The target is an FAD/FMN-containing dehydrogenase.

Target sequence: MKRWSMLLLALLPLWAQALEIGERLAPWTLLDQFDQPYSLDSQARILLVARSMDAAKVVNAALKDKPKGYLQERHGVFVADIQRMPTVIAKLFAVPAMKDYPYRVMLDRDGRVAPRYPAAEDQVLWLQLQDGQLVARQAFATAAQLAAALERAQP

Starting minibinder sequence: SQEELRRILEENARQILGWFKEQFAKKGNEAGAREAEADLREAVEGWEKFKSRAQILEKLPQIITKHMAKL

Co-folded model of the target and the binder:
Amino acid sequence: MKRWSMLLLALLPLWAQALEIGERLAPWTLLDQFDQPYSLDSQARILLVARSMDAAKVVNAALKDKPKGYLQERHGVFVADIQRMPTVIAKLFAVPAMKDYPYRVMLDRDGRVAPRYPAAEDQVLWLQLQDGQLVARQAFATAAQLAAALERAQP
Amino acid sequence: SQEELRRILEENARQILGWFKEQFAKKGNEAGAREAEADLREAVEGWEKFKSRAQILEKLPQIITKHMAKL
């Protein structure tokens, strides 16, 4: 009986380390597809995270037809975890394709950022932020649901 | 060196193949995975048949372009 209770207590700290509501996000800096830096700051309201090519395609389908600056005016930031993508594919194919996007993609090439925000591979993680603190968390499997959420999040 | 260049080619081909296998598996396309493996294996096993670095550097992007179009 008490040994199982101690196991549950051990799991709670691990879950707490996975970023809880109210917790302040640790800072980071990433380069976008143009090698331009972005540093997470207190003005960010929406952090989108894709952990796979399929999740990144959901983001692109939601944003590709929006005006340039649509995500930026909502104080949104998109992080794509590409650490499992071979360097040749990223350099010659994926990153060049992203230069045609009407939005910035913050590229996590070595896993310094995206693993802080656990997400299902086939879903887009949405972290709602206020003054650098996490206030809500959602996940989207479809571009239609993500696009609707972005539209509701008005500038 | 030539040996270092061959090792880099083999390592990149292995990483590219692993990635293509993962992407094709997600789509249920086993034939695509086998075709990518055949192309990459042929490039690695036949690397000594290329007469220049330019021929080697053209082959990998051609294989990648061919199989990216199927994803």

All structures and binding outcomes here are computed predictions, and none comes from an experiment.

## Candidate 1

What does W19M do in the binder's first helix?

Result: Predicted binding is far weaker than for the starting design. W19 lies against target M53, M85, P86 and I89, whereas the variant has no reliable pose. A thin, flexible methionine probably cannot cover this hydrophobic patch as a ring does.

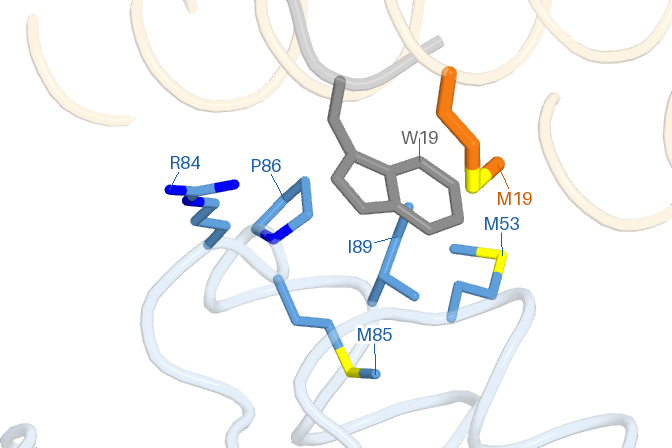
W19M beside target M53, R84, M85, P86 and I89, with the old side chain gray, the new one orange and the target's residues blue. In every panel, a dashed line is a polar contact in that particular model; some don't hold up in repeat predictions, and the text doesn't count them.

## Candidate 2

How does F20V fare at the next binder position?

Result: The calculation strongly disfavors it. F20 only grazes target I89, yet with valine the binder cannot be placed with confidence. The large ring may support the binder's own packing just behind the interface.

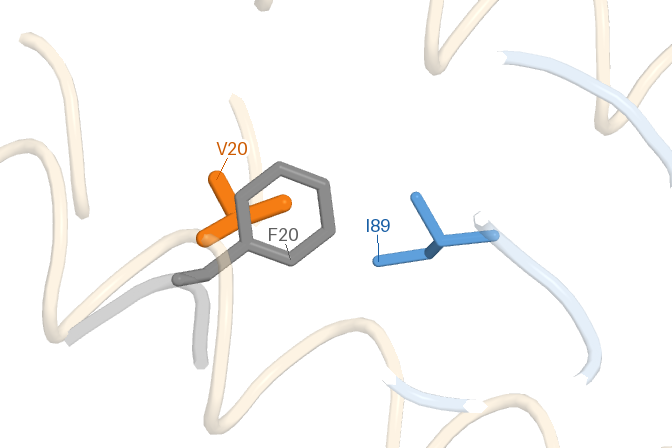
F20V beside target I89.

## Candidate 3

What happens when the binder's first helix takes N12A and I16R together?

Result: Predicted affinity falls sharply. Originally N12 brushes target V88, and I16 brushes target P86 and I89; after the swaps, the pose is uncertain. A charge facing this nonpolar surface is a plausible cause, though neither swap is tested alone.

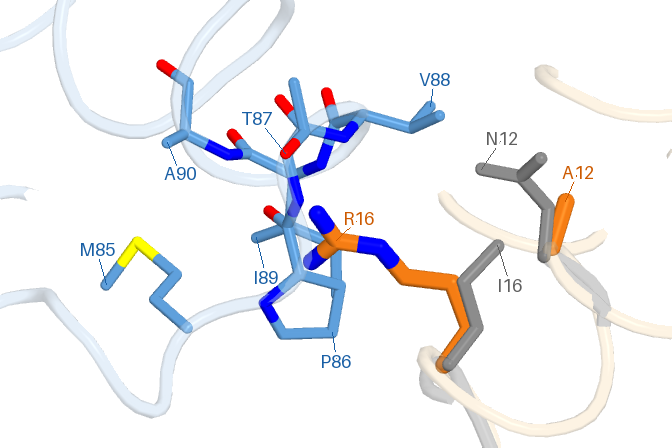
N12A and I16R overlaid on the earlier pose, near target P86, V88 and I89.

## Candidate 4

Does the binder gain or lose from I16W?

Result: The swap is expected to hurt greatly. Isoleucine's light contact with target P86 and I89 gives way to an unreliable pose. Tryptophan is also hydrophobic, so its size or shape is the likelier problem.

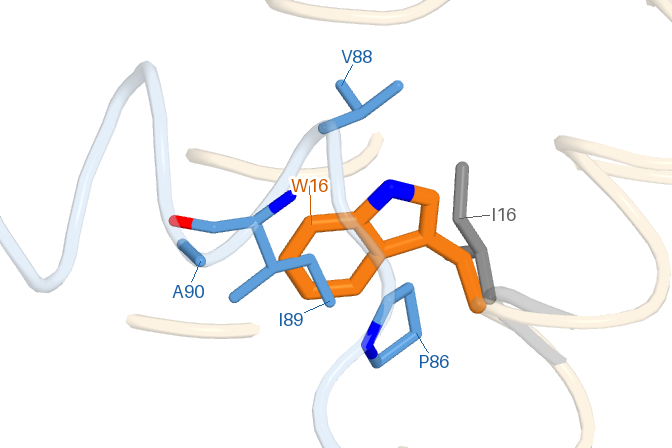
I16W overlaid on the earlier pose, near target P86, V88, I89 and A90.

## Candidate 5

What about I16K, paired with L71R at the binder's tail?

Result: The pair is far inferior by the score. I16 lightly touches target P86 and I89, and L71 just reaches target M53 and K57, but the variant has no dependable placement. Burying the lysine or bringing the arginine near target K57 could each be costly.

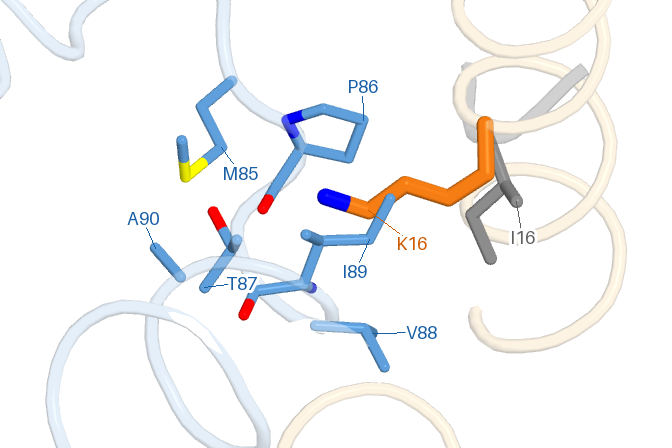
I16K overlaid on the earlier pose, near target M85, P86, V88 and I89.

## Candidate 6

How does the uncharged swap I16Q affect the binder?

Result: Predicted binding is much weaker. No trustworthy pose remains once glutamine replaces the isoleucine beside target P86 and I89. Taken together, the variants at binder position 16 suggest a need for a nonpolar side chain of moderate size.

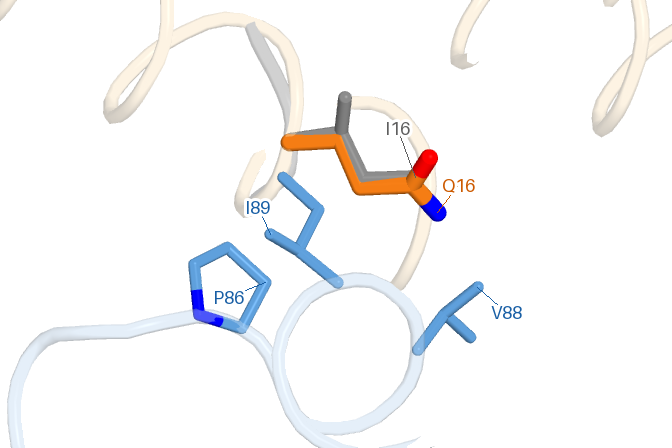
I16Q beside target P86, V88 and I89.

## Candidate 7

What follows from E22I, farther along the binder's first helix?

Result: Predicted affinity falls. E22 forms a salt bridge with target R84 while sitting near the like-charged target E121; isoleucine makes no lasting contact. Binder K26 gains a bridge to target D54 and binder P61 meets target F93, but these apparently do not repay the lost bridge.

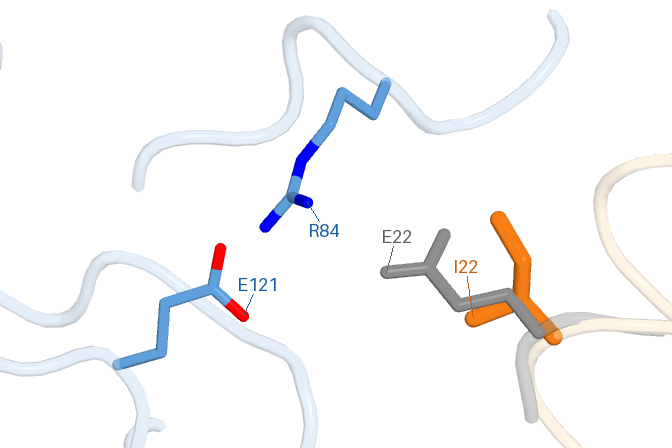
E22I with target R84 and E121.

## Candidate 8

What is the effect of Q15F in the same binder helix?

Result: It is heavily disfavored by the calculation. Both side chains rest on target P86. Binder F20 and M68 gain packing against target I89, and M68 also meets target F93, while binder I64 loses target I89. The interface seems to shift, but these contacts do not explain so large a drop.

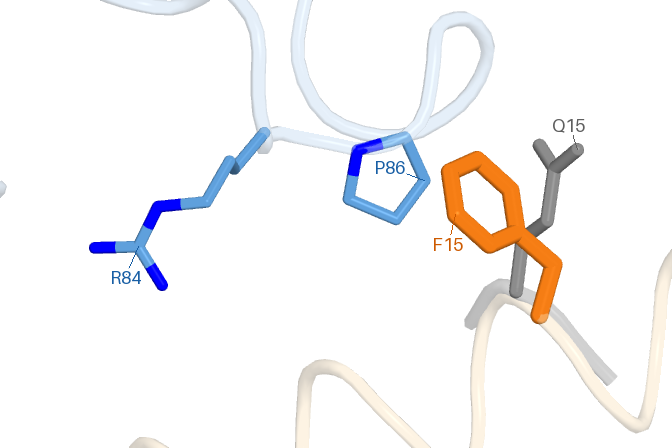
Q15F with target R84 and P86.

## Candidate 9

How do the binder swaps E22L and L71M perform together?

Result: This candidate is inferior by the score. Leucine only skims target R84, where glutamate makes a salt bridge, and M71 keeps the tail's faint contact with target M53 and K57. The resemblance to E22I points to the missing bridge, although the tail swap may contribute.

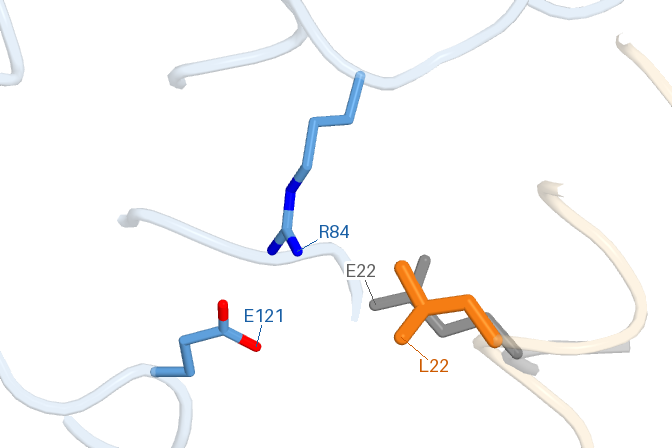
E22L with target R84 and E121.

## Candidate 10

What does K27Q do near the end of the binder's first helix?

Result: Predicted binding is about the same, so the starting design remains the running best. Glutamine removes a positive charge near target K57 but finds no steady partner. Binder F20 gains packing on target I89, and binder L71 a backbone hydrogen bond to target K57, while binder T65 leaves target F93. These changes may cancel out.

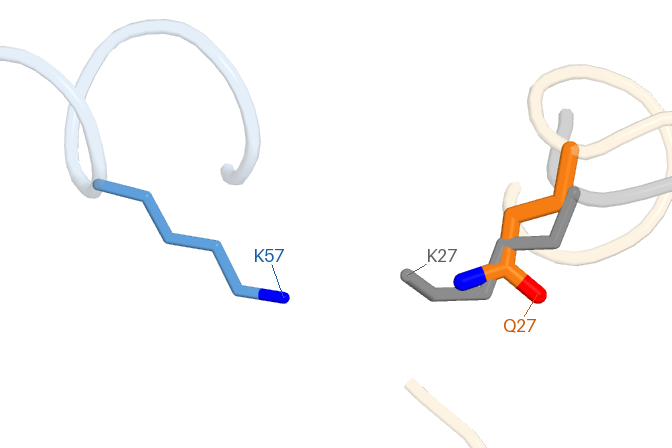
K27Q beside target K57.

## Candidate 11

How does the binder respond to W19Y?

Result: Predicted affinity rises, and W19Y is carried forward in the new running best. Like tryptophan, tyrosine covers target M53, M85, P86 and I89. Binder N12 now rests on target V88, binder K26 and K27 bridge to target D54, and binder E22 is no longer close to target E121. The smaller ring may let the helix settle better while keeping the flat face that methionine lacks.

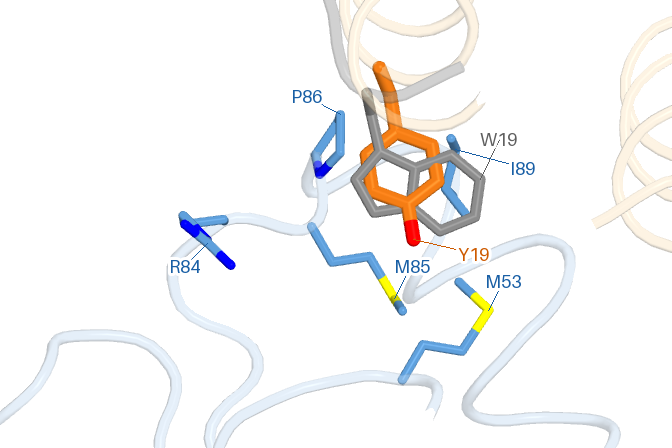
W19Y among target M53, R84, M85, P86 and I89.

## Candidate 12

What comes of T65K in the binder's third helix?

Result: Predicted binding is far weaker than for the running best, and the swap is dropped. Lysine lies against target F93 as threonine does, but binder K26 loses its bridge to target D54. A charge may suit this aromatic surface poorly, though the contacts explain the drop only in part.

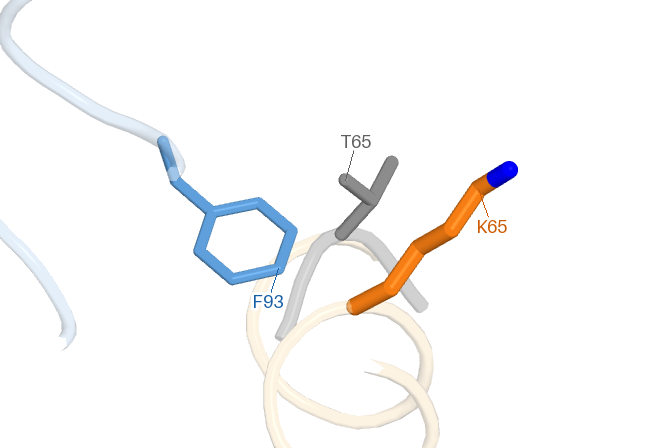
T65K beside target F93.

## Candidate 13

Where does the binder swap Q15L leave the design?

Result: It is roughly level by the score, and Q15 stays. Leucine touches target P86 more lightly than glutamine does. Glutamine's polar group therefore seems dispensable, and the trouble with Q15F may lie in the ring's bulk.

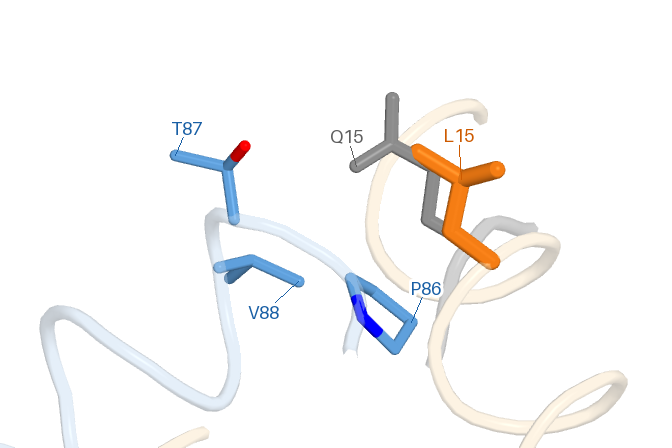
Q15L with target P86, T87 and V88.

## Candidate 14

What does L57E change in the binder's third helix?

Result: The swap is expected to help, and it joins W19Y in the running best. Glutamate keeps leucine's contact with target L92 and adds a salt bridge to target K91. That pairing plausibly outweighs the contact binder I64 loses with target L92.

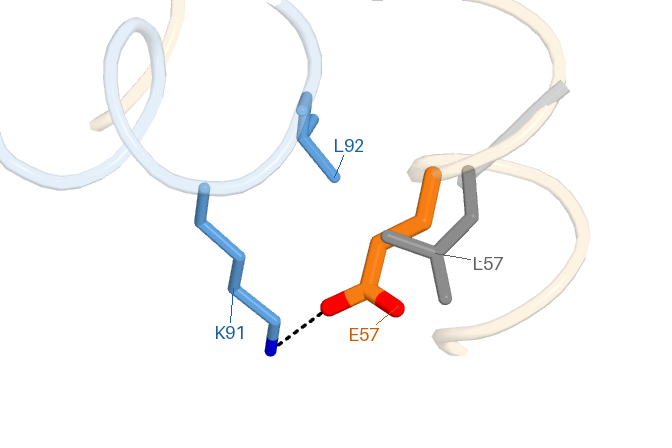
L57E with target K91 and L92.

## Candidate 15

What happens with E57F and P61R together in that binder helix?

Result: Predicted binding is stronger, and both swaps enter the running best. F57 gives up the bridge to target K91 and lies across target V88 and L92. R61 leans on target L92, as proline does. Binder I64 regains target L92, while binder K27 comes near the like-charged target K57. Broader nonpolar coverage may explain the gain, but neither swap can be credited alone.

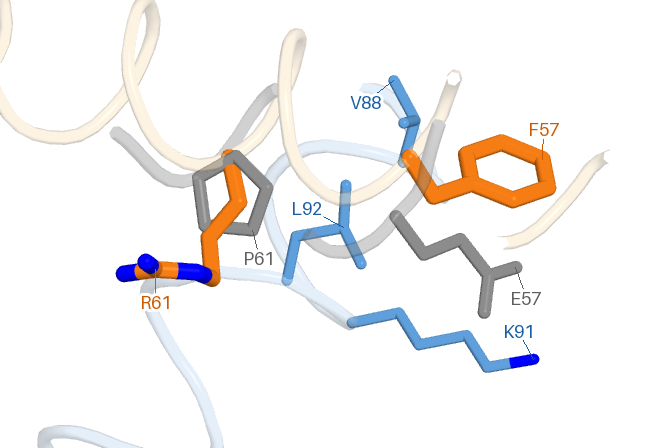
E57F and P61R with target V88, K91 and L92.

## Candidate 16

How does Y19F, which removes a hydroxyl from the binder, compare?

Result: Predicted affinity is essentially unchanged, so Y19 is kept. In the running best, tyrosine contacts target M85, P86 and I89; phenylalanine keeps these and adds target M53. The ring appears to matter more than the hydroxyl.

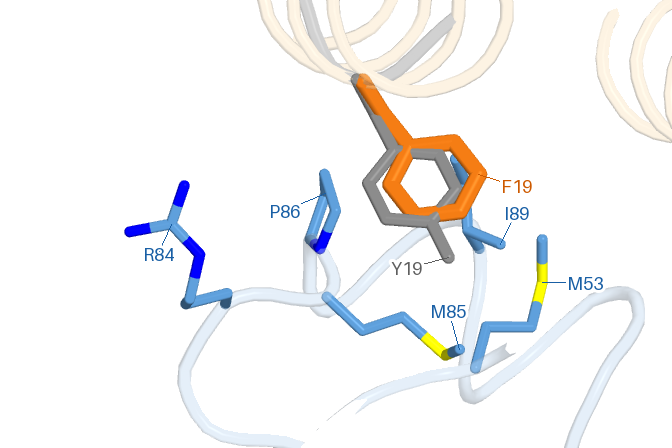
Y19F among target M53, R84, M85, P86 and I89.

## Candidate 17

What does Q23E do in the binder's first helix?

Result: The calculation has no clear preference, and Q23 remains. Glutamine rests against target M53, which glutamate hardly reaches. That contact probably contributes little by itself.

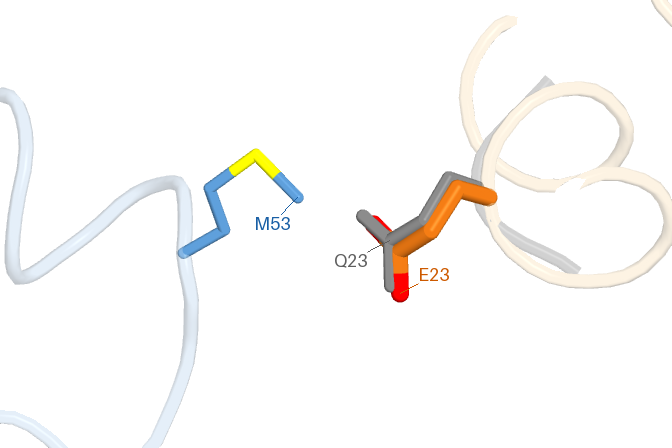
Q23E beside target M53.

## The overall best

Candidate 15 is the best design, with far stronger predicted binding than the start. It differs from the starting binder by W19Y, L57F and P61R.

Final sequence: SQEELRRILEENARQILGYFKEQFAKKGNEAGAREAEADLREAVEGWEKFKSRAQIFEKLRQIITKHMAKL

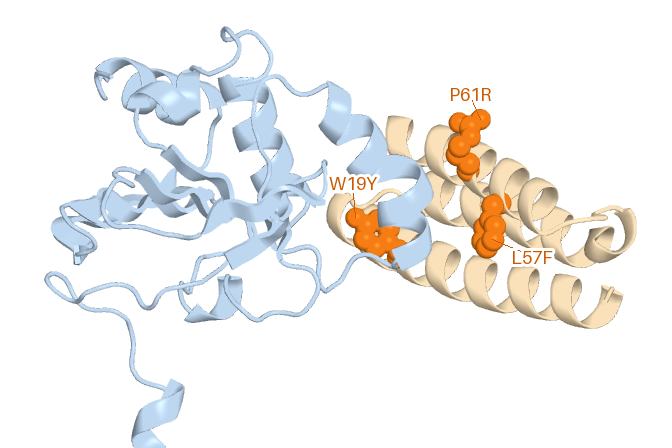
The whole final complex, with the target pale blue, the binder pale orange and the side chains that differ from the start as orange spheres.

## What does this target want from a binder?

The predictions favor a pair of helices covering a mostly hydrophobic surface. On the binder's first helix, they prefer tyrosine or phenylalanine at position 19, against target M85, P86 and I89. They also favor keeping F20 and I16, the latter resting on target V88 and I89 in the final complex. On the third helix, binder F57, R61, I64, T65 and M68 together cover target V88, I89, L92 and F93. Glutamate at binder position 57, pairing with target K91, is also favored over leucine.

Charge pairs accompany this packing. The calculation prefers glutamate at binder position 22, opposite target R84, and the best design has binder K26 bridging to target D54 and E121. The binder swaps Q15L, Q23E and K27Q appear neutral.

The binder changes expected to hurt are removing the ring at 19 or 20, placing a bulky or polar residue at 16, exchanging the acid at 22 for a nonpolar side chain, and introducing phenylalanine at 15 or lysine at 65.